An aspartate in a loop of the target, a cupin from Bifidobacterium breve, gave this site its character. It offered a binder both a charged side chain and a backbone available for hydrogen bonding, amid a surface rich in glutamates. The starting design was a helical minibinder of 67 residues. All structures and effects on binding described here were computed, not measured, and they may be mistaken.

Target sequence: MPVSPIISRYDGEGLQAGYRNDKWVVCIKNWKPDNDLDGLKHLEIHHQTDEQFILISGKAILITAEITEDNGFDLKLTKLEPGVLYTVPVDGWFFTILEKETKMMIIQDSGCTAENSEYRDLNEAELNLIRAQTRELFS

Starting binder sequence: LQERVRELADKMAKLVKGAPKWVRRMVQRLRNATDPRARRRIALNLLYISPRYGPDFERYAKEVLRL

Predicted starting complex, target first:
Amino acid sequence: MPVSPIISRYDGEGLQAGYRNDKWVVCIKNWKPDNDLDGLKHLEIHHQTDEQFILISGKAILITAEITEDNGFDLKLTKLEPGVLYTVPVDGWFFTILEKETKMMIIQDSGCTAENSEYRDLNEAELNLIRAQTRELFS
Amino acid sequence: LQERVRELADKMAKLVKGAPKWVRRMVQRLRNATDPRARRRIALNLLYISPRYGPDFERYAKEVLRL
């Protein structure tokens, strides 16, 4: 007898796990206020997983960063292309900016938890730089 | 260069025995890092968390960055 596919669908705000096993989780990610340019507050780091980003529809920026010796961020913004795979390796700082109605897929290790992840607030200079570059990239 | 990184990482590991698993794993990743860019990124993250683990830990992270 043929095996039916496991089907997962999510059209709400933010991130929802679509499929999980003991190795990886595949998440559906939509826009939420924290991922809006005006709502941007912080970057995040995962200490136990790489994170994969695949834009399905809409527009998104992947922010990546490295901590500097003077405890700042050295920032890079990448405009995602639909259907392209982007990987942030373990212990890379990152966040995403989404337009409304953007949909992405996220893949990571199923052992990723809040306890092995951190957030760091962006300062005003960093926020202003990201806002200016995002407006340019989305124009 | 790699032997010195391992020596520094081993010193750091002794200072974080009671730390969360991910902290200990990060020190181990530093110890095993062979790509200079990956090593620098890990050392900078260890420097970022170093106030939690004392001035010797901070010094060792900075020493890695100077290599």
């Amino acid at each position: 007898m043929p095996v039916s596919p496991i089907i997962s669908r999510y059209d709400g705000e933010g991130l929802q796990a679509g499929y999980r096993n003991d190795k990886w989780v595949v998440c559906i990610k939509n826009w939420k206020p924290d991922n809006d340019l005006d709502g941007l507050k912080h970057l995040e780091i995962h200490h136990q997983t790489d994170e994969q980003f695949i834009l399905i529809s809409g527009k998104a920026i992947l922010i990546t960063a490295e901590i500097t010796e003077d405890n700042g961020f050295d920032l890079k913004l990448t405009k995602l292309e639909p259907g392209v795979l982007y990987t942030v390796p373990v212990d890379g700082w990152f966040f995403t900016i989404l337009e409304k109605e953007t949909k992405m897929m996220i893949i990571q290790d199923s052992g990723c938890t809040a306890e092995n992840s951190e957030y760091r607030d962006l300062n005003e200079a960093e926020l202003n730089l990201i806002r200016a570059q995002t407006r340019e990239l989305f124009s | 260069l790699q032997e010195r990184v391992r020596e520094l990482a081993d010193k750091m590991a002794k200072l974080v025995k009671g730390a969360p698993k991910w902290v200990r794993r990060m020190v181990q990743r530093l110890r095993n890092a062979t790509d200079p860019r990956a090593r620098r990124r890990i050392a900078l993250n260890l420097l970022y968390i170093s106030p939690r683990y004392g001035p010797d830990f901070e010094r060792y992270a900075k020493e890695v960055l100077r290599l």

The aspartate was the target's Asp91, and two binder helices met around it. From helix 2, Arg29 formed a salt bridge with it and rested against Val90. Met26 lay on the target's His47, while Trp22 packed against His47, Asn116 and Glu118 and hydrogen-bonded to the backbone of Glu115.

From helix 3, Asn45 hydrogen-bonded to the target's Trp93 and the backbone of Asp91. Leu44 covered Glu66, Ile67 and Glu69, Tyr48 lay against Ile67, Trp93 and Arg120, and Arg52 paired with Glu118. Each candidate carried substitutions in the binder and was compared with the current lead, initially this starting design.

With Met26Ile, predicted affinity was lower. Methionine had packed on the target's His47, and isoleucine kept that contact while adding one with Asp91, so no lost contact explained the decline. A side chain branched close to the backbone may have fitted less comfortably than a slender, flexible one.

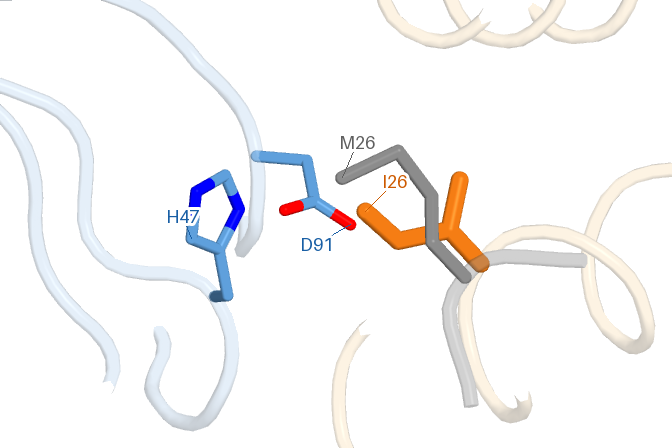
Met26Ile beside the target's His47 and Asp91, with the old side chain in gray, the new one in orange and target residues in blue. Each close-up shows one of several predicted models, with close polar atoms joined by dashes; the description keeps to bonds found in a majority of the models.

Arg29Ile was predicted to diminish binding. Arginine had laid its hydrocarbon stem on the target's Val90 and its charged tip against Asp91. Isoleucine could not supply that salt bridge, a plausible cause of the loss, although the candidate could not be placed reliably enough to read its contacts.

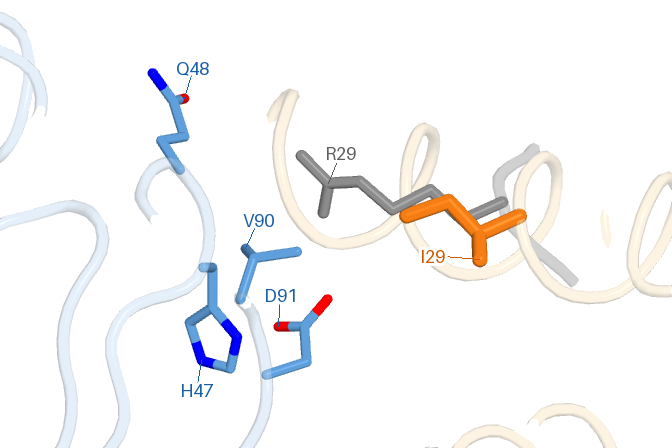
Arg29Ile with the target's His47, Gln48, Val90 and Asp91.

Leu44Lys came out far behind in the prediction. Leucine had packed on the target's Glu66, Ile67 and Glu69, and with lysine the position of the binder became uncertain. A positive charge might seem suited to two glutamates, but their stems are hydrocarbon, and the result suggested that this spot called for nonpolar packing.

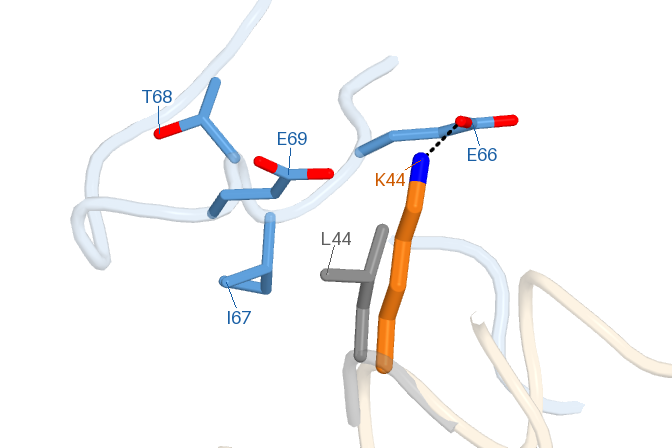
Leu44Lys beside the target's Glu66, Ile67, Thr68 and Glu69.

Computed binding went up with Arg25Leu. The arginine had only grazed the target's Gln48, whereas leucine settled against it. A compact nonpolar group probably covered the glutamine better than a long, mobile, charged one, and leucine also suits a helix. This candidate became the current lead.

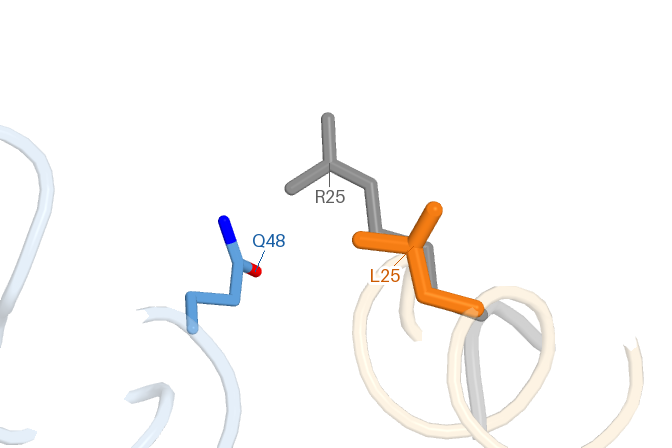
Arg25Leu next to the target's Gln48.

The pair Ala38Val/Lys62Arg ranked higher. Position 38, in helix 3, had no consistent contact with the target as either residue. In helix 4, Lys62 had also lacked one, while arginine just reached the target's Glu69. A weak attraction there or better packing within the binder might have helped, but neither substitution was tested alone. Both were carried forward.

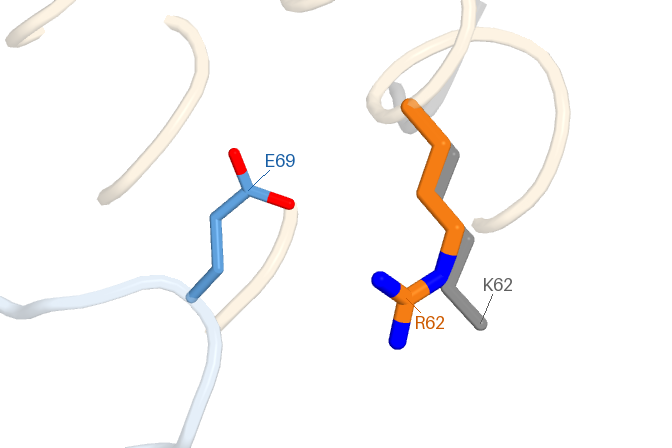
Lys62Arg and the target's Glu69.

Arg29His was predicted to diminish binding sharply. In the current lead, arginine hydrogen-bonded to the backbone of the target's His47 as well as engaging Val90 and Asp91. Histidine merely brushed Asp91, and a contact gained between the binder's Leu44 and the target's Ile67 did not compensate. Shorter and mostly uncharged, histidine apparently lacked the same things as isoleucine: reach and a dependable positive charge.

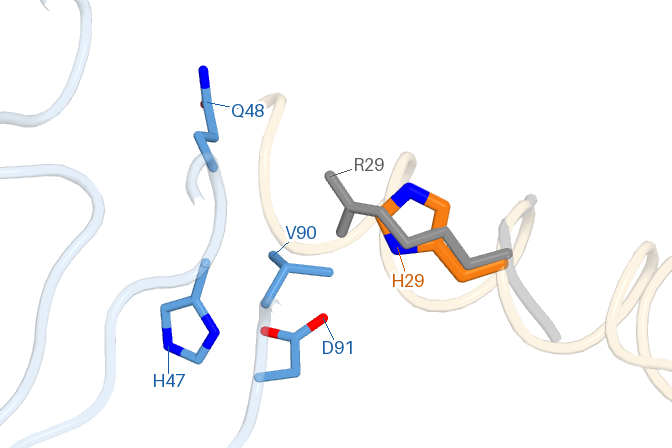
Arg29His among the target's His47, Gln48, Val90 and Asp91.

Predicted affinity was lower for Leu25Phe/Arg40Glu. Phenylalanine packed on the target's Gln48, as leucine had. At position 40, however, a salt bridge with Glu69 gave way to a negative charge close to the target's Glu66. Repulsion was the more evident explanation, though a cost from the larger ring could not be excluded.

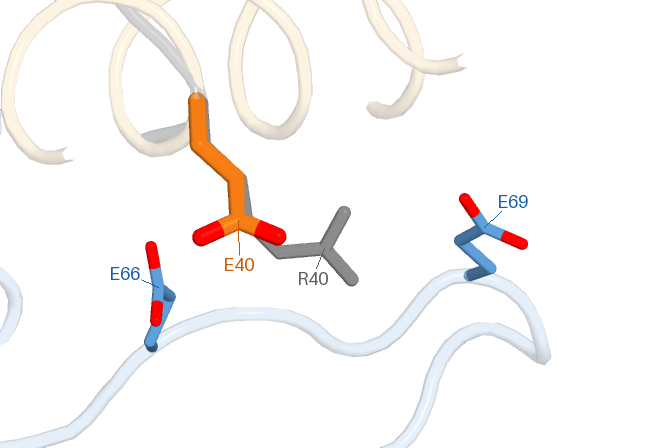
Arg40Glu near the target's Glu66 and Glu69.

Lys21Glu left computed binding essentially unchanged, and the current lead stayed. Both side chains only skimmed the target's Gln48. Reversing a charge probably mattered little at the rim of the interface, where the nearby partner was neutral.

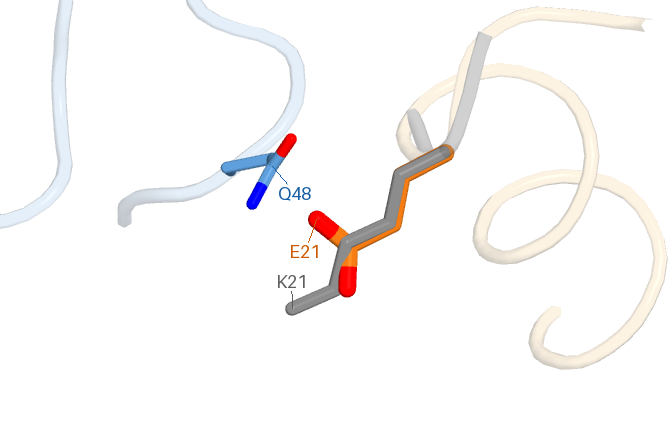
Lys21Glu and the target's Gln48.

Ile42Val came out ahead in the prediction and became the current lead. Neither residue made lasting contact with the target, so the contacts did not explain the gain. Removing one carbon may have subtly changed how helix 3 sat within the binder.

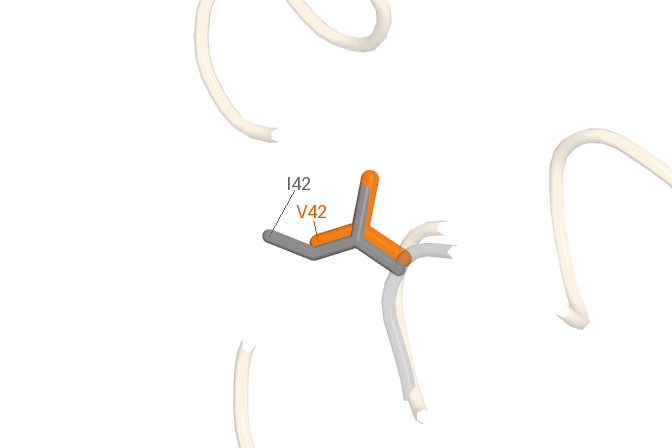
Ile42Val, with no target residue close enough to be drawn.

Computed binding went down steeply with Leu44His/Leu47His. Leu44 had packed on the target's Glu66 and Glu69, and Leu47 on Glu69. His44 instead lay on Ile67 and Thr68, hydrogen-bonding to the Ile67 backbone, while His47 of the binder scarcely reached Glu69. Elsewhere, the binder's Arg41 gained packing on Asp91 and Met26 lost it. The blame could not be divided, but as with Leu44Lys, polar replacements seemed poor substitutes for leucine over the glutamate stems.

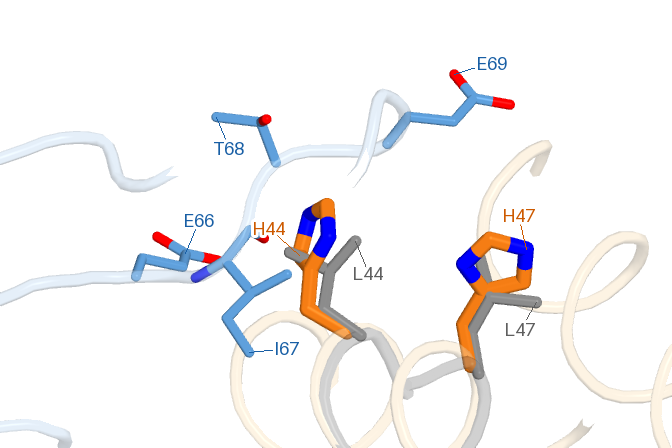
Leu44His/Leu47His against the target's Glu66, Ile67, Thr68 and Glu69.

Asn45Ser/Tyr48Leu ranked lower. Serine still hydrogen-bonded to the target's Asp91 and packed against it, but lacked asparagine's bond to Trp93. Leucine kept tyrosine's contact with Trp93 and touched Glu118, while giving up Ile67 and Arg120.

The effects spread along both helices. The binder's Arg40 and Leu44 gained contacts with Ile67, and Arg41 with Asp91, but Trp22 lost Glu115 and Glu118, and Leu25 left Gln48. The two smaller side chains together seemed to let the binder shift at the expense of helix 2.

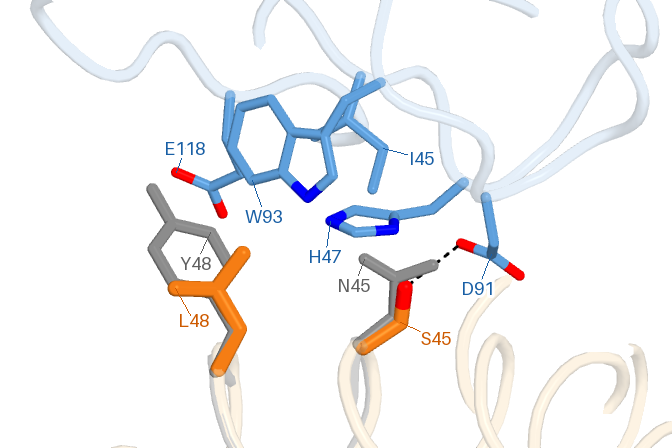
Asn45Ser/Tyr48Leu, with the old binder laid onto the new pose, near the target's Ile45, His47, Asp91, Trp93 and Glu118.

For Met26Arg, predicted affinity was lower. Methionine, which by now packed on the target's Asp91, was replaced by a side chain that formed a salt bridge with it and a hydrogen bond with His47. Yet the binder's Trp22 again lost Glu115 and Glu118, and Arg41 traded its hydrogen bond to the Val90 backbone for packing on Asp91. As with isoleucine, new contacts brought no net gain, perhaps because methionine fitted this space with less disturbance.

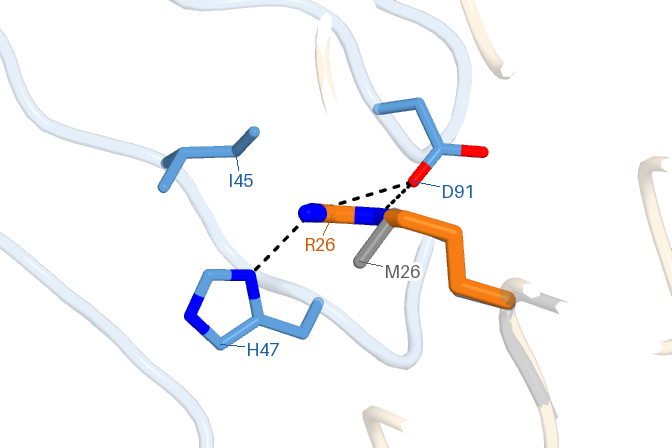
Met26Arg with the target's Ile45, His47 and Asp91.

Leu25Tyr/Arg40Pro fell far behind in the prediction. Tyrosine preserved the packing on the target's Gln48. Proline hardly touched Glu66, which had become the salt-bridge partner of Arg40, and the neighboring Arg41 lost its bond to the Val90 backbone. Proline lacks a backbone NH and can distort a helix, so it probably cost more than the charge alone, although tyrosine's share remained unknown.

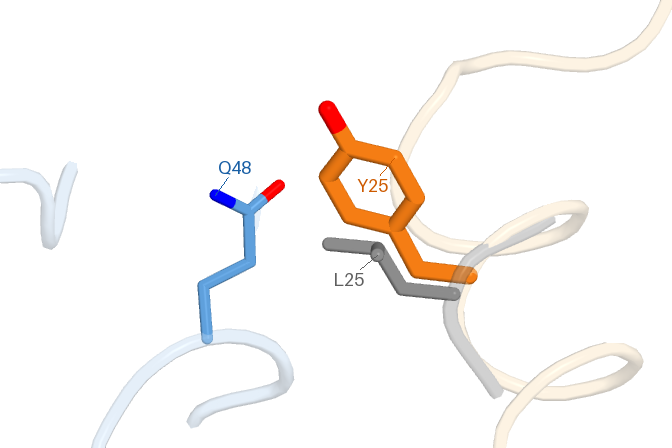
Leu25Tyr beside the target's Gln48.

Lys21Glu, tried again on the newer lead, ranked about level and was not kept. Either residue made only glancing contact with the target's Gln48, supporting the view that this position tolerated both charges.

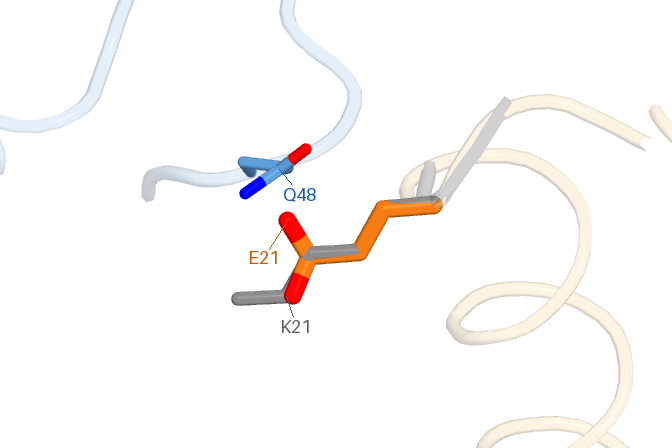
Lys21Glu alongside the target's Gln48.

Pro20Lys made no appreciable difference to predicted affinity. The proline, in a binder loop, had no regular partner on the target, and lysine came just within reach of Glu115 without forming a salt bridge. The binder's Leu47 also lost its packing on Glu69. These small changes may have offset each other, and the current lead stayed.

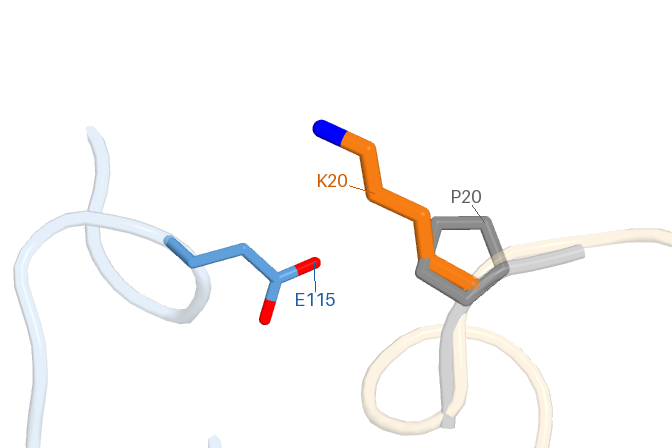
Pro20Lys near the target's Glu115.

Arg29Tyr/Leu65Arg was predicted to diminish binding greatly. It removed arginine's links to the target's His47, Val90 and Asp91, along with the packing of Leu65, in helix 4, on Glu69. No dependable arrangement of the complex emerged. The earlier replacements of Arg29 made its loss a likely contributor, while the effect of Leu65Arg could not be separated.

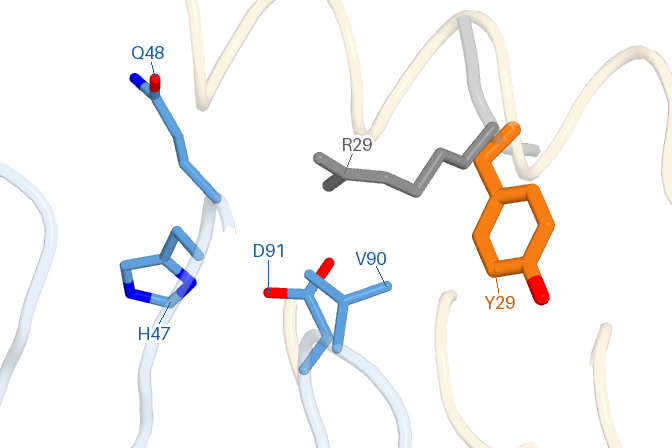
Arg29Tyr with the target's His47, Gln48, Val90 and Asp91.

The best design overall carried Arg25Leu/Ala38Val/Ile42Val/Lys62Arg. It ranked far higher than the starting design, and its interface was predicted with confidence.

Final binder sequence: LQERVRELADKMAKLVKGAPKWVRLMVQRLRNATDPRVRRRVALNLLYISPRYGPDFERYAREVLRL

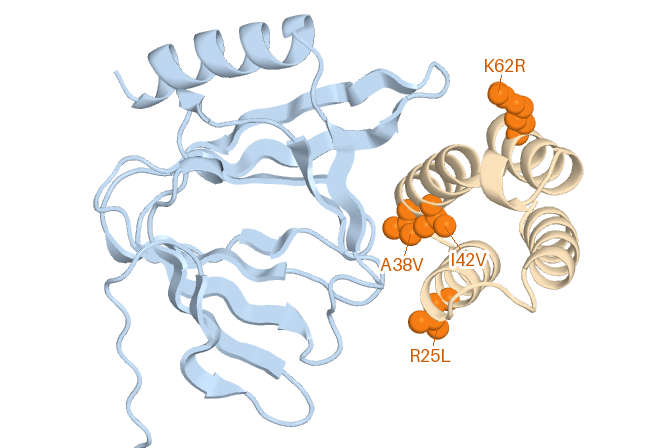
The whole final complex, with the target in pale blue, the binder in pale orange and the side chains that differ from the start as orange spheres.

Taken together, the predictions favored a long, positive arginine at binder position 29, spanning the target's Asp91, Val90 and His47 backbone. Nearby they favored flexible methionine at 26 and leucine at 25 against Gln48. Over the stems of Glu66 and Glu69 they favored leucine at 44, with support from leucines at 47 and 65 and salt-bridging Arg40, though these three were changed only in combinations. Asn45 and Tyr48 were preferred as a pair around Trp93. The binder's Trp22, Arg41 and Arg52 also carried the modelled interface, through aromatic packing, a backbone hydrogen bond and a salt bridge respectively, but were never varied.

Away from the target, the predictions favored valine at 42 and the pair Val38 and Arg62, while positions 20 and 21 tolerated the changes tried. They argued against removing the charge at 29, putting polar groups at 44 and, less certainly, placing an acid or proline at 40. Despite the acidic surface, they also discouraged adding positive charge where a nonpolar side chain already packed well.